Client: Which surface of the target does this antibody cover? The target is a carrier domain-containing protein from Bacteria, and the sequence may be one domain of a larger protein.
Target: MTDEDIRSVLRDELGRIAPEIDFDRLDPSVDLREQADLDSMDVLNLLTALHQRLGVDIPESKAAALATVDAVVAYISSRRSGL
Starting VH and VL: VH: QVQLPESGPRLVKPSETLSLTCSVSGESISIEGNRWTWIRQHPGKGLEWIGNIRYSGRTLYSPSLKTRLTISIDTSKNQFYLRLNSATAADTAVYYCARMVARALSPSTFWMVTSVWGQGTTVTVSS VL: DIVMTQSPLSLPVTPGEPASISCRSSQSLLDLLGNSFLDWYLQKPGQSPQLLIYLASNRASGVPDRFSGSGSGTYFTLKISRVEAEDVGVYYCMQRMRSPYTFGQGTKVEIK

Here is the predicted structure of the unmutated complex.
């Protein structure tokens, strides 16, 4: 699974929460919650969906640090590359 | 304390637009975190979530209705609205508006969930 | 879409006896924090639905303690320890994990 495959899943799941957001116009280094106006339930739902679809464990202690598109992709990529 | 009466025409002709208003009292509609929601219940059937709107204007729609559905909000009137275009007999139902909240009170362990519903209004789509 | 399946669909009860309703989801409702996004509603005759249980096991404000919810992930149970006449109506489970939010078919509880 490539970084672009991970971004594709993130695009799809963000579209279920915030369908008006154009994912390709988001700055991947800027806080996603602020850019997309996500509340705490939105973030929890997004990260839960990523866990379910990509099979990557996201500990509660890591959830707060996954604030940007880049951070999410890097974390998931690092966890899957250990295969 | 919070009340959500639904109003609008009870009889709608096929192909016309079904339009309903939810009037919010006892609370400002402009509060962040609330999901202003439409649900319907067909005769002899269960409950169907239609969609919701947030104060910011963000909407979520049921995929089965999305192409015909508009939910909107007017903060100056403390109201939100349902418009369902091209009505058919299959749209005959009791329509409810609801305020749904799920808000974390702690980062890790405790959620406050509330749900307040209107009394419902029956809309019949018939020639 | 997450499909919610209730059992039984009809539940005749005798006042004073326990009752149990089950709900199964086609996908896990468990979030990263261990919450299950499953709520229970009661719709009494002629009334709007009212929230009974949220997040699988938490009683809503004003709900008597004879109502309890349990379960996690994909299988959930609502129990009434001692049914009263005022408990008649249709019980629904609802998932709020993933849009479109979906309800079970309902369980009609009535006095036999």
């Amino acid at each position: 699974m490539t970084d672009e495959d991970i971004r594709s899943v993130l695009r799809d799941e963000l579209g279920r929460i915030a369908p008006e957001i154009d994912f390709d116009r988001l700055d991947p280094s800027v806080d996603l919650r602020e850019q997309a106006d996500l509340d705490s339930m939105d973030v929890l739902n997004l990260l839960t969906a990523l866990h379910q679809r990509l099979g990557v464990d996201i500990p509660e202690s890591k959830a707060a640090a996954l604030a940007t598109v880049d951070a999410v992709v890097a974390y998931i990529s690092s966890r899957r590359s250990g295969l | 304390q919070v009340q959500l009466p639904e109003s609008g025409p009870r009889l709608v002709k096929p192909s016309e637009t079904l339009s309903l208003t939810c009037s919010v009292s006892g609370e400002s509609i402009s509060i962040e975190g609330n999901r202003w929601t439409w649900i319907r219940q067909h005769p002899g059937k269960g409950l169907e979530w239609i969609g919701n709107i947030r104060y910011s204007g963000r909407t979520l729609y049921s995929p089965s209705l999305k192409t015909r559905l508009t939910i909107s909000i007017d903060t100056s009137k403390n109201q939100f609205y349902l418009r369902l275009n091209s009505a058919t007999a299959a749209d005959t139902a009791v329509y409810y508006c609801a305020r749904m909240v799920a808000r974390a009170l702690s980062p890790s362990t405790f959620w406050m969930v509330t749900s307040v519903w209107g009394q419902g209004t029956t809309v019949t789509v018939s020639s | 879409d997450i499909v919610m399946t209730q059992s039984p669909l009809s539940l005749p009860v005798t006042p004073g006896e326990p009752a149990s309703i089950s709900c199964r989801s086609s996908q896990s409702l468990l979030d990263l924090l261990g919450n299950s996004f499953l709520d229970w509603y009661l719709q009494k005759p002629g009334q709007s639905p009212q929230l009974l249980i949220y997040l699988a096991s938490n009683r809503a404000s004003g709900v008597p303690d004879r109502f309890s919810g349990s379960g996690s992930g994909t299988y959930f149970t609502l129990k009434i320890s001692r049914v009263e006449a005022e408990d008649v109506g249709v019980y629904y489970c609802m998932q709020r994990m993933r849009s479109p939010y979906t309800f079970g078919q309902g369980t009609k509880v009535e006095i036999k």

Consultant: The antibody covers a mixed surface. In the middle lies a helix whose exposed face includes the target's S40, M41, L44, L47 and T48, with greasy and polar side chains side by side. Around it are acidic residues: D37, D39 and D42 at one end, E20 in a nearby loop, and E13 and E60 on other helices. VH brings arginines to the acidic end, with R35 in CDR-H1 reaching D39 and D42, and R54 and R58 in CDR-H2 reaching D42 and E20. VL lays L32, L33 and F37 of CDR-L1 along the helix, while R98 in CDR-L3 pairs with E13. Antibody residues are counted straight along each chain. Both the structures and the verdicts on binding are computed, the verdicts resting on the modelled interface, and nothing here has been measured.

Client: Start with VH R35 in CDR-H1, which forms salt bridges with the target's D39 and D42. What does R35K do?

Consultant: It is predicted to be badly damaging, so the baseline stays as it is. The model no longer places the antibody reliably, and both salt bridges go with the pose. Lysine keeps the positive charge, so charge alone does not seem to be enough. A likely reason is that arginine's larger, flatter charged group is better able to serve two acids at once.

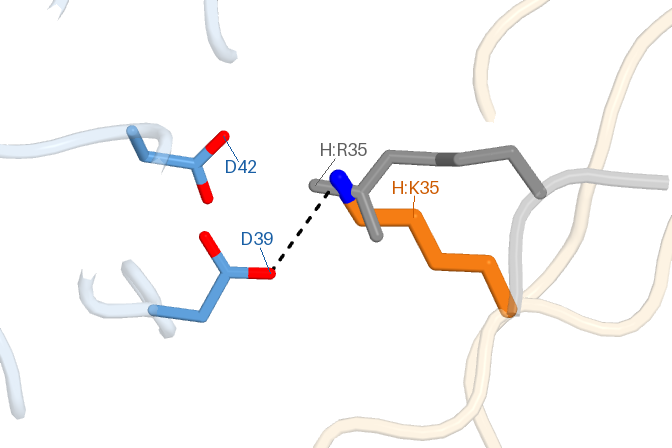
Close-up of VH R35K, with the old side chain in gray, the new one in orange and the target's D39 and D42 in blue. Dashes in these pictures mark polar contacts in a single prediction; the text counts only contacts that most of the models share.

Client: Another variant on that baseline makes three changes together: VH R35E, VH P107I in CDR-H3 and VL D31W in CDR-L1. P107 only grazes the target's E60, while D31 rests against L44 and T48. How does it fare?

Consultant: This variant is far less likely to bind, by the model, and it is set aside. No dependable placement survives for any of the three residues. R35E puts a negative charge where the target already shows D39 and D42, so repulsion is a plausible contributor. Still, the changes came together, and the result cannot be pinned on one of them.

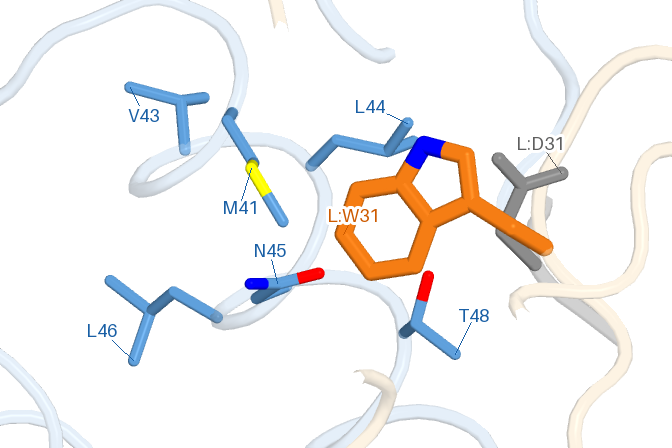
Close-up of VL D31W, with the variant laid onto the earlier design's pose and the target's M41, V43, L44, N45, L46 and T48 shown.

Client: Now VL L32 in CDR-L1. It sits against the target's L47, T48, H51 and I58, and its backbone hydrogen-bonds to T48. What about L32I?

Consultant: L32I comes out ahead in the prediction and joins the baseline. I32 keeps all of those neighbours and the backbone bond, and adds packing against L44. The two side chains are equally greasy and the same size, so the gain probably comes from isoleucine's different shape suiting this patch a little better.

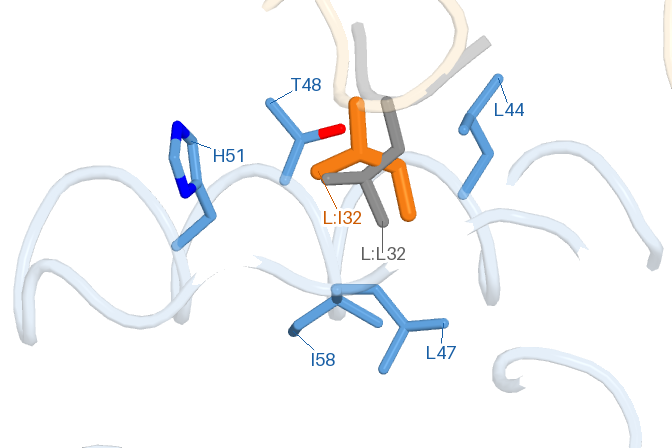
Close-up of VL L32I beside the target's L44, L47, T48, H51 and I58.

Client: With L32I in place, consider VH L60 in CDR-H2, which packs against the target's P19. What happens with L60W?

Consultant: It is predicted to bind more weakly, and the baseline is unchanged. W60 gives up P19 and makes only glancing contact with I17, D39 and D42. Nearby, VH R54 gains a salt bridge with D37 and S56 a hydrogen bond to it, while R58 loses its packing on E20. The new polar contacts evidently do not make up the difference in the model, perhaps because the bulky ring disturbs a spot that a smaller greasy side chain fills well.

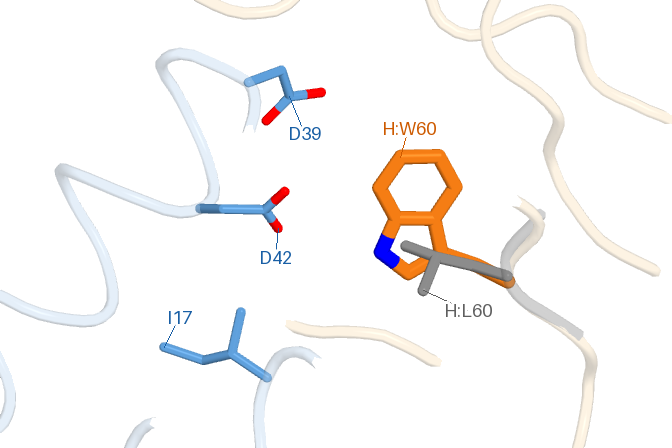
Close-up of VH L60W, with the old binder laid onto the new pose and the target's I17, D39 and D42 shown.

Client: VH G33 in CDR-H1 lightly touches the target's D39. Does G33T matter?

Consultant: G33T is predicted to be tolerated, coming out about level with the baseline, which is kept. T33 has no lasting contact with the target, and the original glycine had little to lose. The model also brings VL R98 near the target's R53, a pairing of like charges, without a clear effect on the verdict.

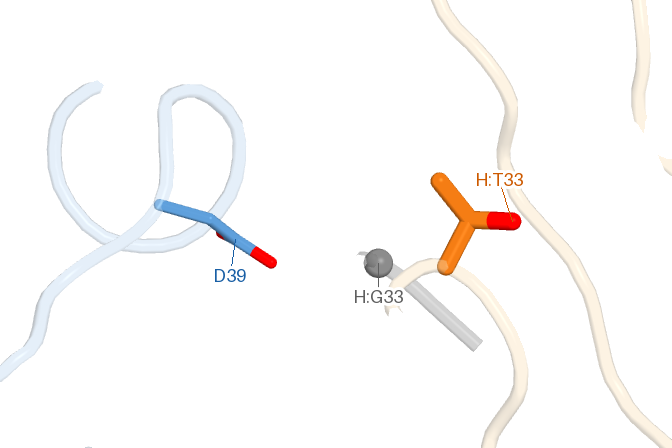
Close-up of VH G33T near the target's D39.

Client: VL R98 in CDR-L3 forms a salt bridge with the target's E13 and packs against R16, despite the like charge there. What does R98Y do?

Consultant: By the model, R98Y is much less likely to bind, and it is not carried forward. The predicted placement becomes unreliable, so no contact of Y98 can be trusted. Tyrosine is large and can form hydrogen bonds, but it has no positive charge to offer E13, which is the simplest explanation.

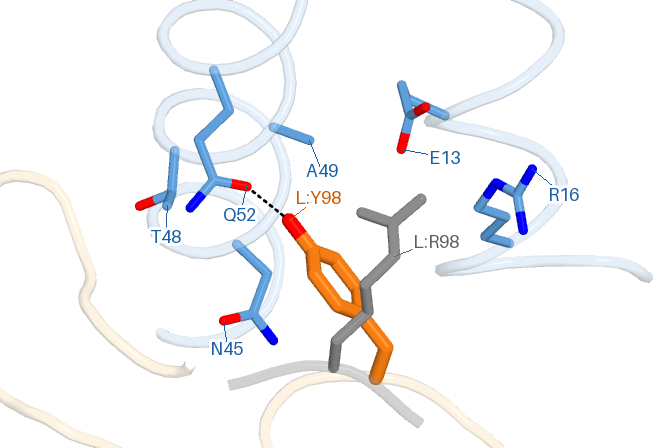
Close-up of VL R98Y, with the target's E13, R16, N45, T48, A49 and Q52 drawn.

Client: And R98D at the same position, against the same baseline?

Consultant: R98D is also predicted to be severely damaging, and the baseline holds. Again the modelled complex loses any trustworthy arrangement. Aspartate would set a negative charge facing E13, swapping attraction for likely repulsion. R16 might have welcomed an acid, but that possibility does not rescue the variant.

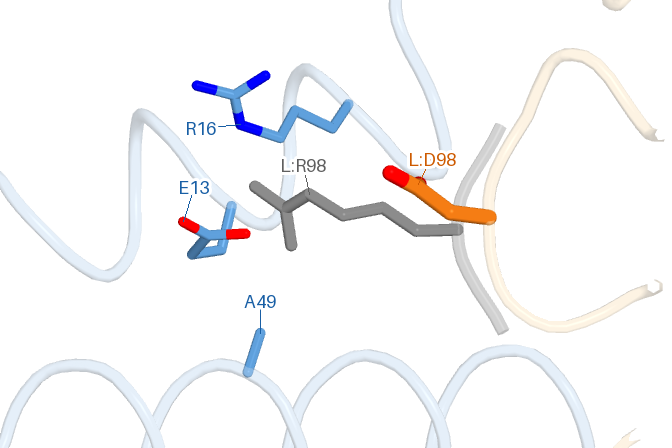
Close-up of VL R98D, with the target's E13, R16 and A49 drawn.

Client: Back to VH P107 in CDR-H3, at the edge of the target's E60. What is the verdict on P107L alone?

Consultant: P107L is predicted to be advantageous and enters the baseline beside L32I. The contacts do not explain why: L107 grazes E60 much as the proline did, and the only other recorded shift brings VL R98 close to the target's R53, which should not help by charge. The benefit is best left as an unexplained prediction.

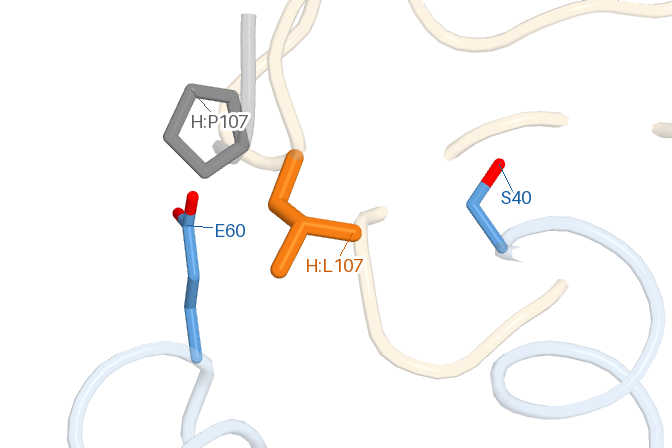
Close-up of VH P107L beside the target's S40 and E60.

Client: Its neighbour VH S108 also touches E60 lightly. With L107 present, what does S108A do?

Consultant: S108A makes no clear difference in the prediction, so the baseline is kept. A108 has the same slight contact with E60 as the serine. Removing the small polar group seems to cost little here, in keeping with how little S108 was doing in this pose.

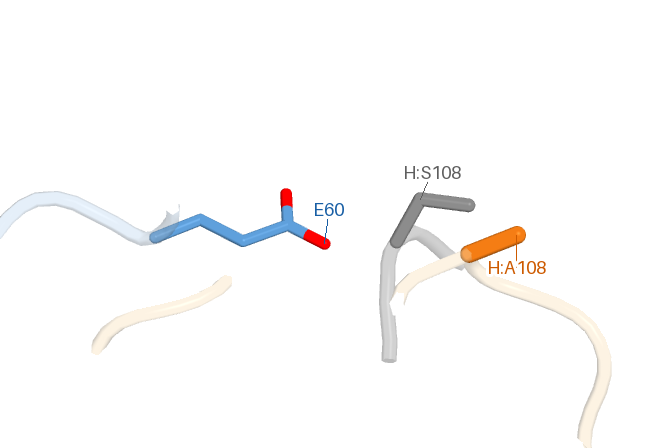
Close-up of VH S108A beside the target's E60.

Client: What about R98F in VL, now that the baseline carries L32I and P107L?

Consultant: R98F comes out behind in the prediction and is dropped. This time the complex keeps a usable pose: F98 packs against the target's A49 and Q52, but the salt bridge with E13 and the packing on R16 are gone. Greasy contact appears to be a poor exchange for the lost charge pairing, a reading that also fits R98Y and R98D.

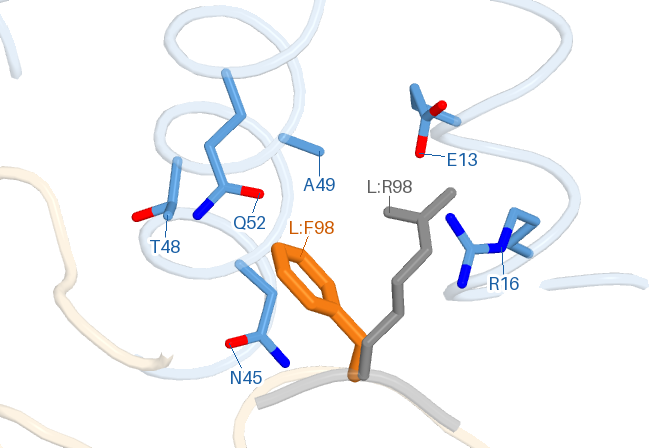
Close-up of VL R98F, with the target's E13, R16, N45, T48, A49 and Q52 drawn.

Client: Does VH L60W behave differently on this newer baseline?

Consultant: No, it is again predicted to bind more weakly, and L60 stays. W60 now hydrogen-bonds to the backbone of the target's R16 and I17, R54 gains a salt bridge with D37, R58 gains one with D42, and L107 packs on E60. Against that, L60's contact with P19 disappears, R58 leaves E20's side, and VH W111 no longer packs on M41 and L44. Losing greasy contact with the central helix may outweigh the added polar bonds.

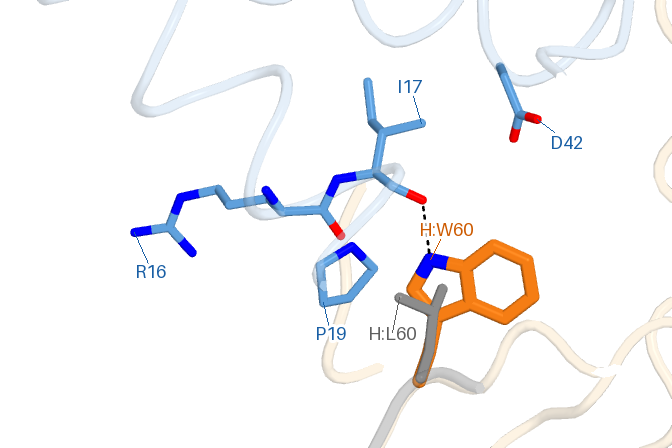
Close-up of VH L60W, with the target's R16, I17, P19 and D42 drawn.

Client: And L60H, with a smaller, more polar ring?

Consultant: L60H is far less likely to bind, by the model, leaving the baseline alone. The antibody no longer settles into a believable position. Histidine is a weaker match than leucine for greasy P19, which may contribute, though the missing pose hides the details.

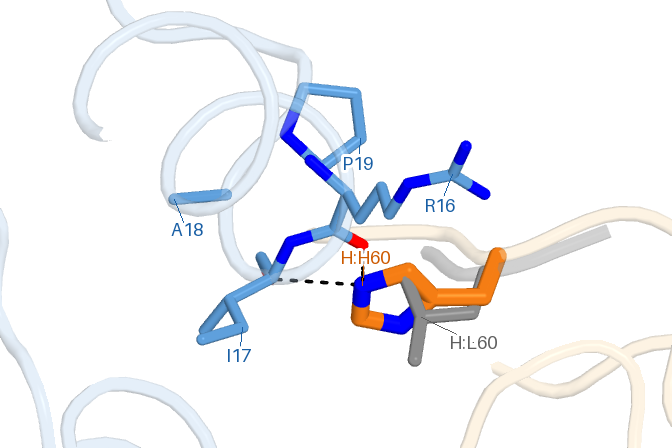
Close-up of VH L60H, with the target's R16, I17, A18 and P19 drawn.

Client: One variant combines three VH changes: R35F, L60G and A102T. A102 is in CDR-H3, just touching the target's M41. What is predicted?

Consultant: The combination is predicted to be heavily damaging, and none of it is kept. The model gives no reliable position for any of the three residues. R35F removes the charge that faced D39 and D42, and L60G removes the side chain that met P19, so either loss could matter. The variant cannot separate them, or say whether A102T is harmful.

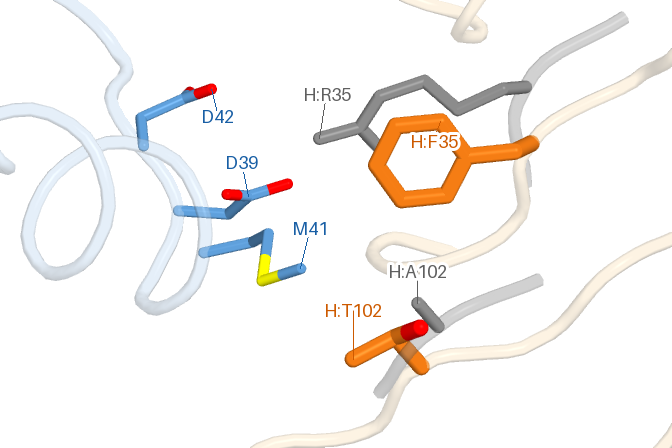
Close-up of VH R35F and A102T, with the target's D39, M41 and D42 drawn.

Client: VL L33 in CDR-L1 packs against the target's L44 and E60. How does L33Y do?

Consultant: L33Y is predicted to bind more tightly, and it joins L32I and P107L in the baseline. Y33 keeps L44 and E60, adds packing on P59, and hydrogen-bonds to the backbone of I58. Nearby, VH S106 gains a hydrogen bond to E60, and L107 now packs on S40 and L44, though I32 gives up L44. Tyrosine probably suits this spot because it offers both an aromatic ring and a polar group.

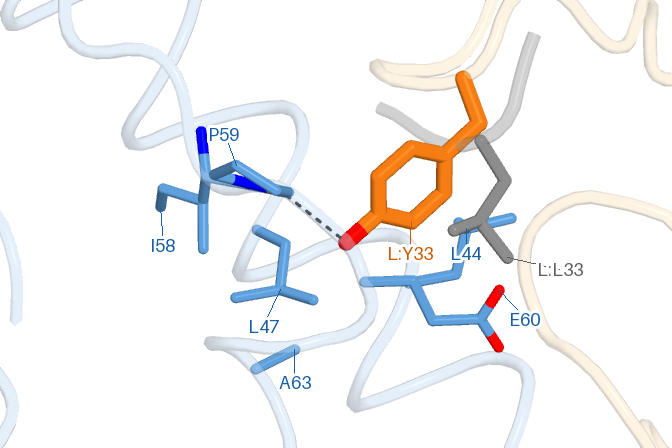
Close-up of VL L33Y, with the target's L44, L47, I58, P59, E60 and A63 drawn.

Client: VL M97 in CDR-L3 packs against the target's T48. What does M97T do to this baseline?

Consultant: M97T comes out roughly even in the prediction, so M97 remains. T97 loses the packing on T48 and only brushes N45. The smaller side chain appears to be acceptable, which suggests that the methionine's contact contributes little.

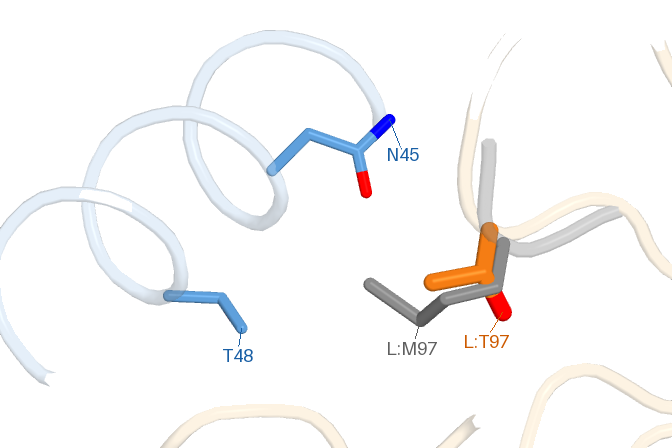
Close-up of VL M97T beside the target's N45 and T48.

Client: Consider three changes together: VH A102I and A104E, both in CDR-H3, and VL M97L. In the baseline, A102 and A104 lightly touch the target's M41 and S40. What is the outcome?

Consultant: The trio comes out ahead in the prediction, and all three changes are carried forward. I102 packs on M41, while E104 packs on S40 and hydrogen-bonds to it. L97 merely skims N45 and Q52, having left T48. Elsewhere R58 gains a salt bridge with D42, and L107 picks up V43 and E60 but leaves L44; S108's backbone bond to E60 and W111's packing on S40 are lost. The larger greasy contact at M41 and the polar one at S40 are plausible sources of the gain, but no variant tests them apart.

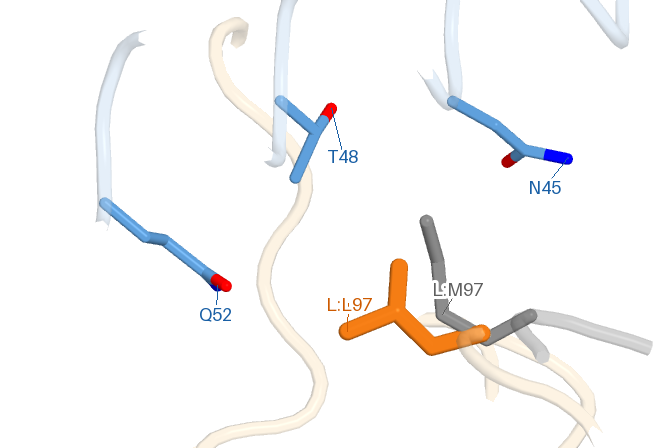
Close-up of VL M97L, with the target's N45, T48 and Q52 drawn.

Client: Which design is the overall best, then?

Consultant: It is this last baseline, with A102I, A104E and P107L in VH and L32I, L33Y and M97L in VL. It is predicted to bind far more tightly than the starting design.
Final VH and VL: VH: QVQLPESGPRLVKPSETLSLTCSVSGESISIEGNRWTWIRQHPGKGLEWIGNIRYSGRTLYSPSLKTRLTISIDTSKNQFYLRLNSATAADTAVYYCARMVIRELSLSTFWMVTSVWGQGTTVTVSS VL: DIVMTQSPLSLPVTPGEPASISCRSSQSLLDIYGNSFLDWYLQKPGQSPQLLIYLASNRASGVPDRFSGSGSGTYFTLKISRVEAEDVGVYYCMQRLRSPYTFGQGTKVEIK

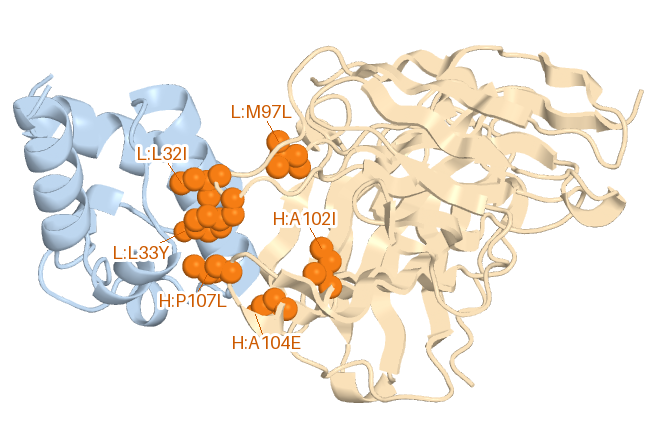
The whole final complex, with the target in pale blue, the binder in pale orange and the side chains that differ from the start as orange spheres.

Client: What does this target want from a binder?

Consultant: The predictions favor arginine at two anchor points. VH R35 faces D39 and D42, and even lysine fails there. VL R98 faces E13, where tyrosine, aspartate and phenylalanine all fall behind. VH R54 and R58 also meet the acidic end in the final model, but no variant changes them, so their importance is inferred from contacts alone.

Between the anchors, the predictions favor side chains matched to the helix and its borders. VL position 32 does well with isoleucine among greasy neighbours, and position 33 with tyrosine, which combines packing with a hydrogen bond. VH L60 is best left as leucine beside P19: tryptophan falls behind twice and histidine does worse. In CDR-H3, leucine at 107 is favored for reasons the contacts leave open, while isoleucine at 102 and glutamate at 104 are supported only as part of a trio.

Some positions look forgiving. VH G33T and VL M97T change little. So does VH S108A, although it was tried before the final pose, in which S108 hydrogen-bonds to E60. What the predictions advise against is giving up the positive charge at R35 or R98, placing an acid at R98, or trading L60's snug greasy contact for a bulkier or more polar ring.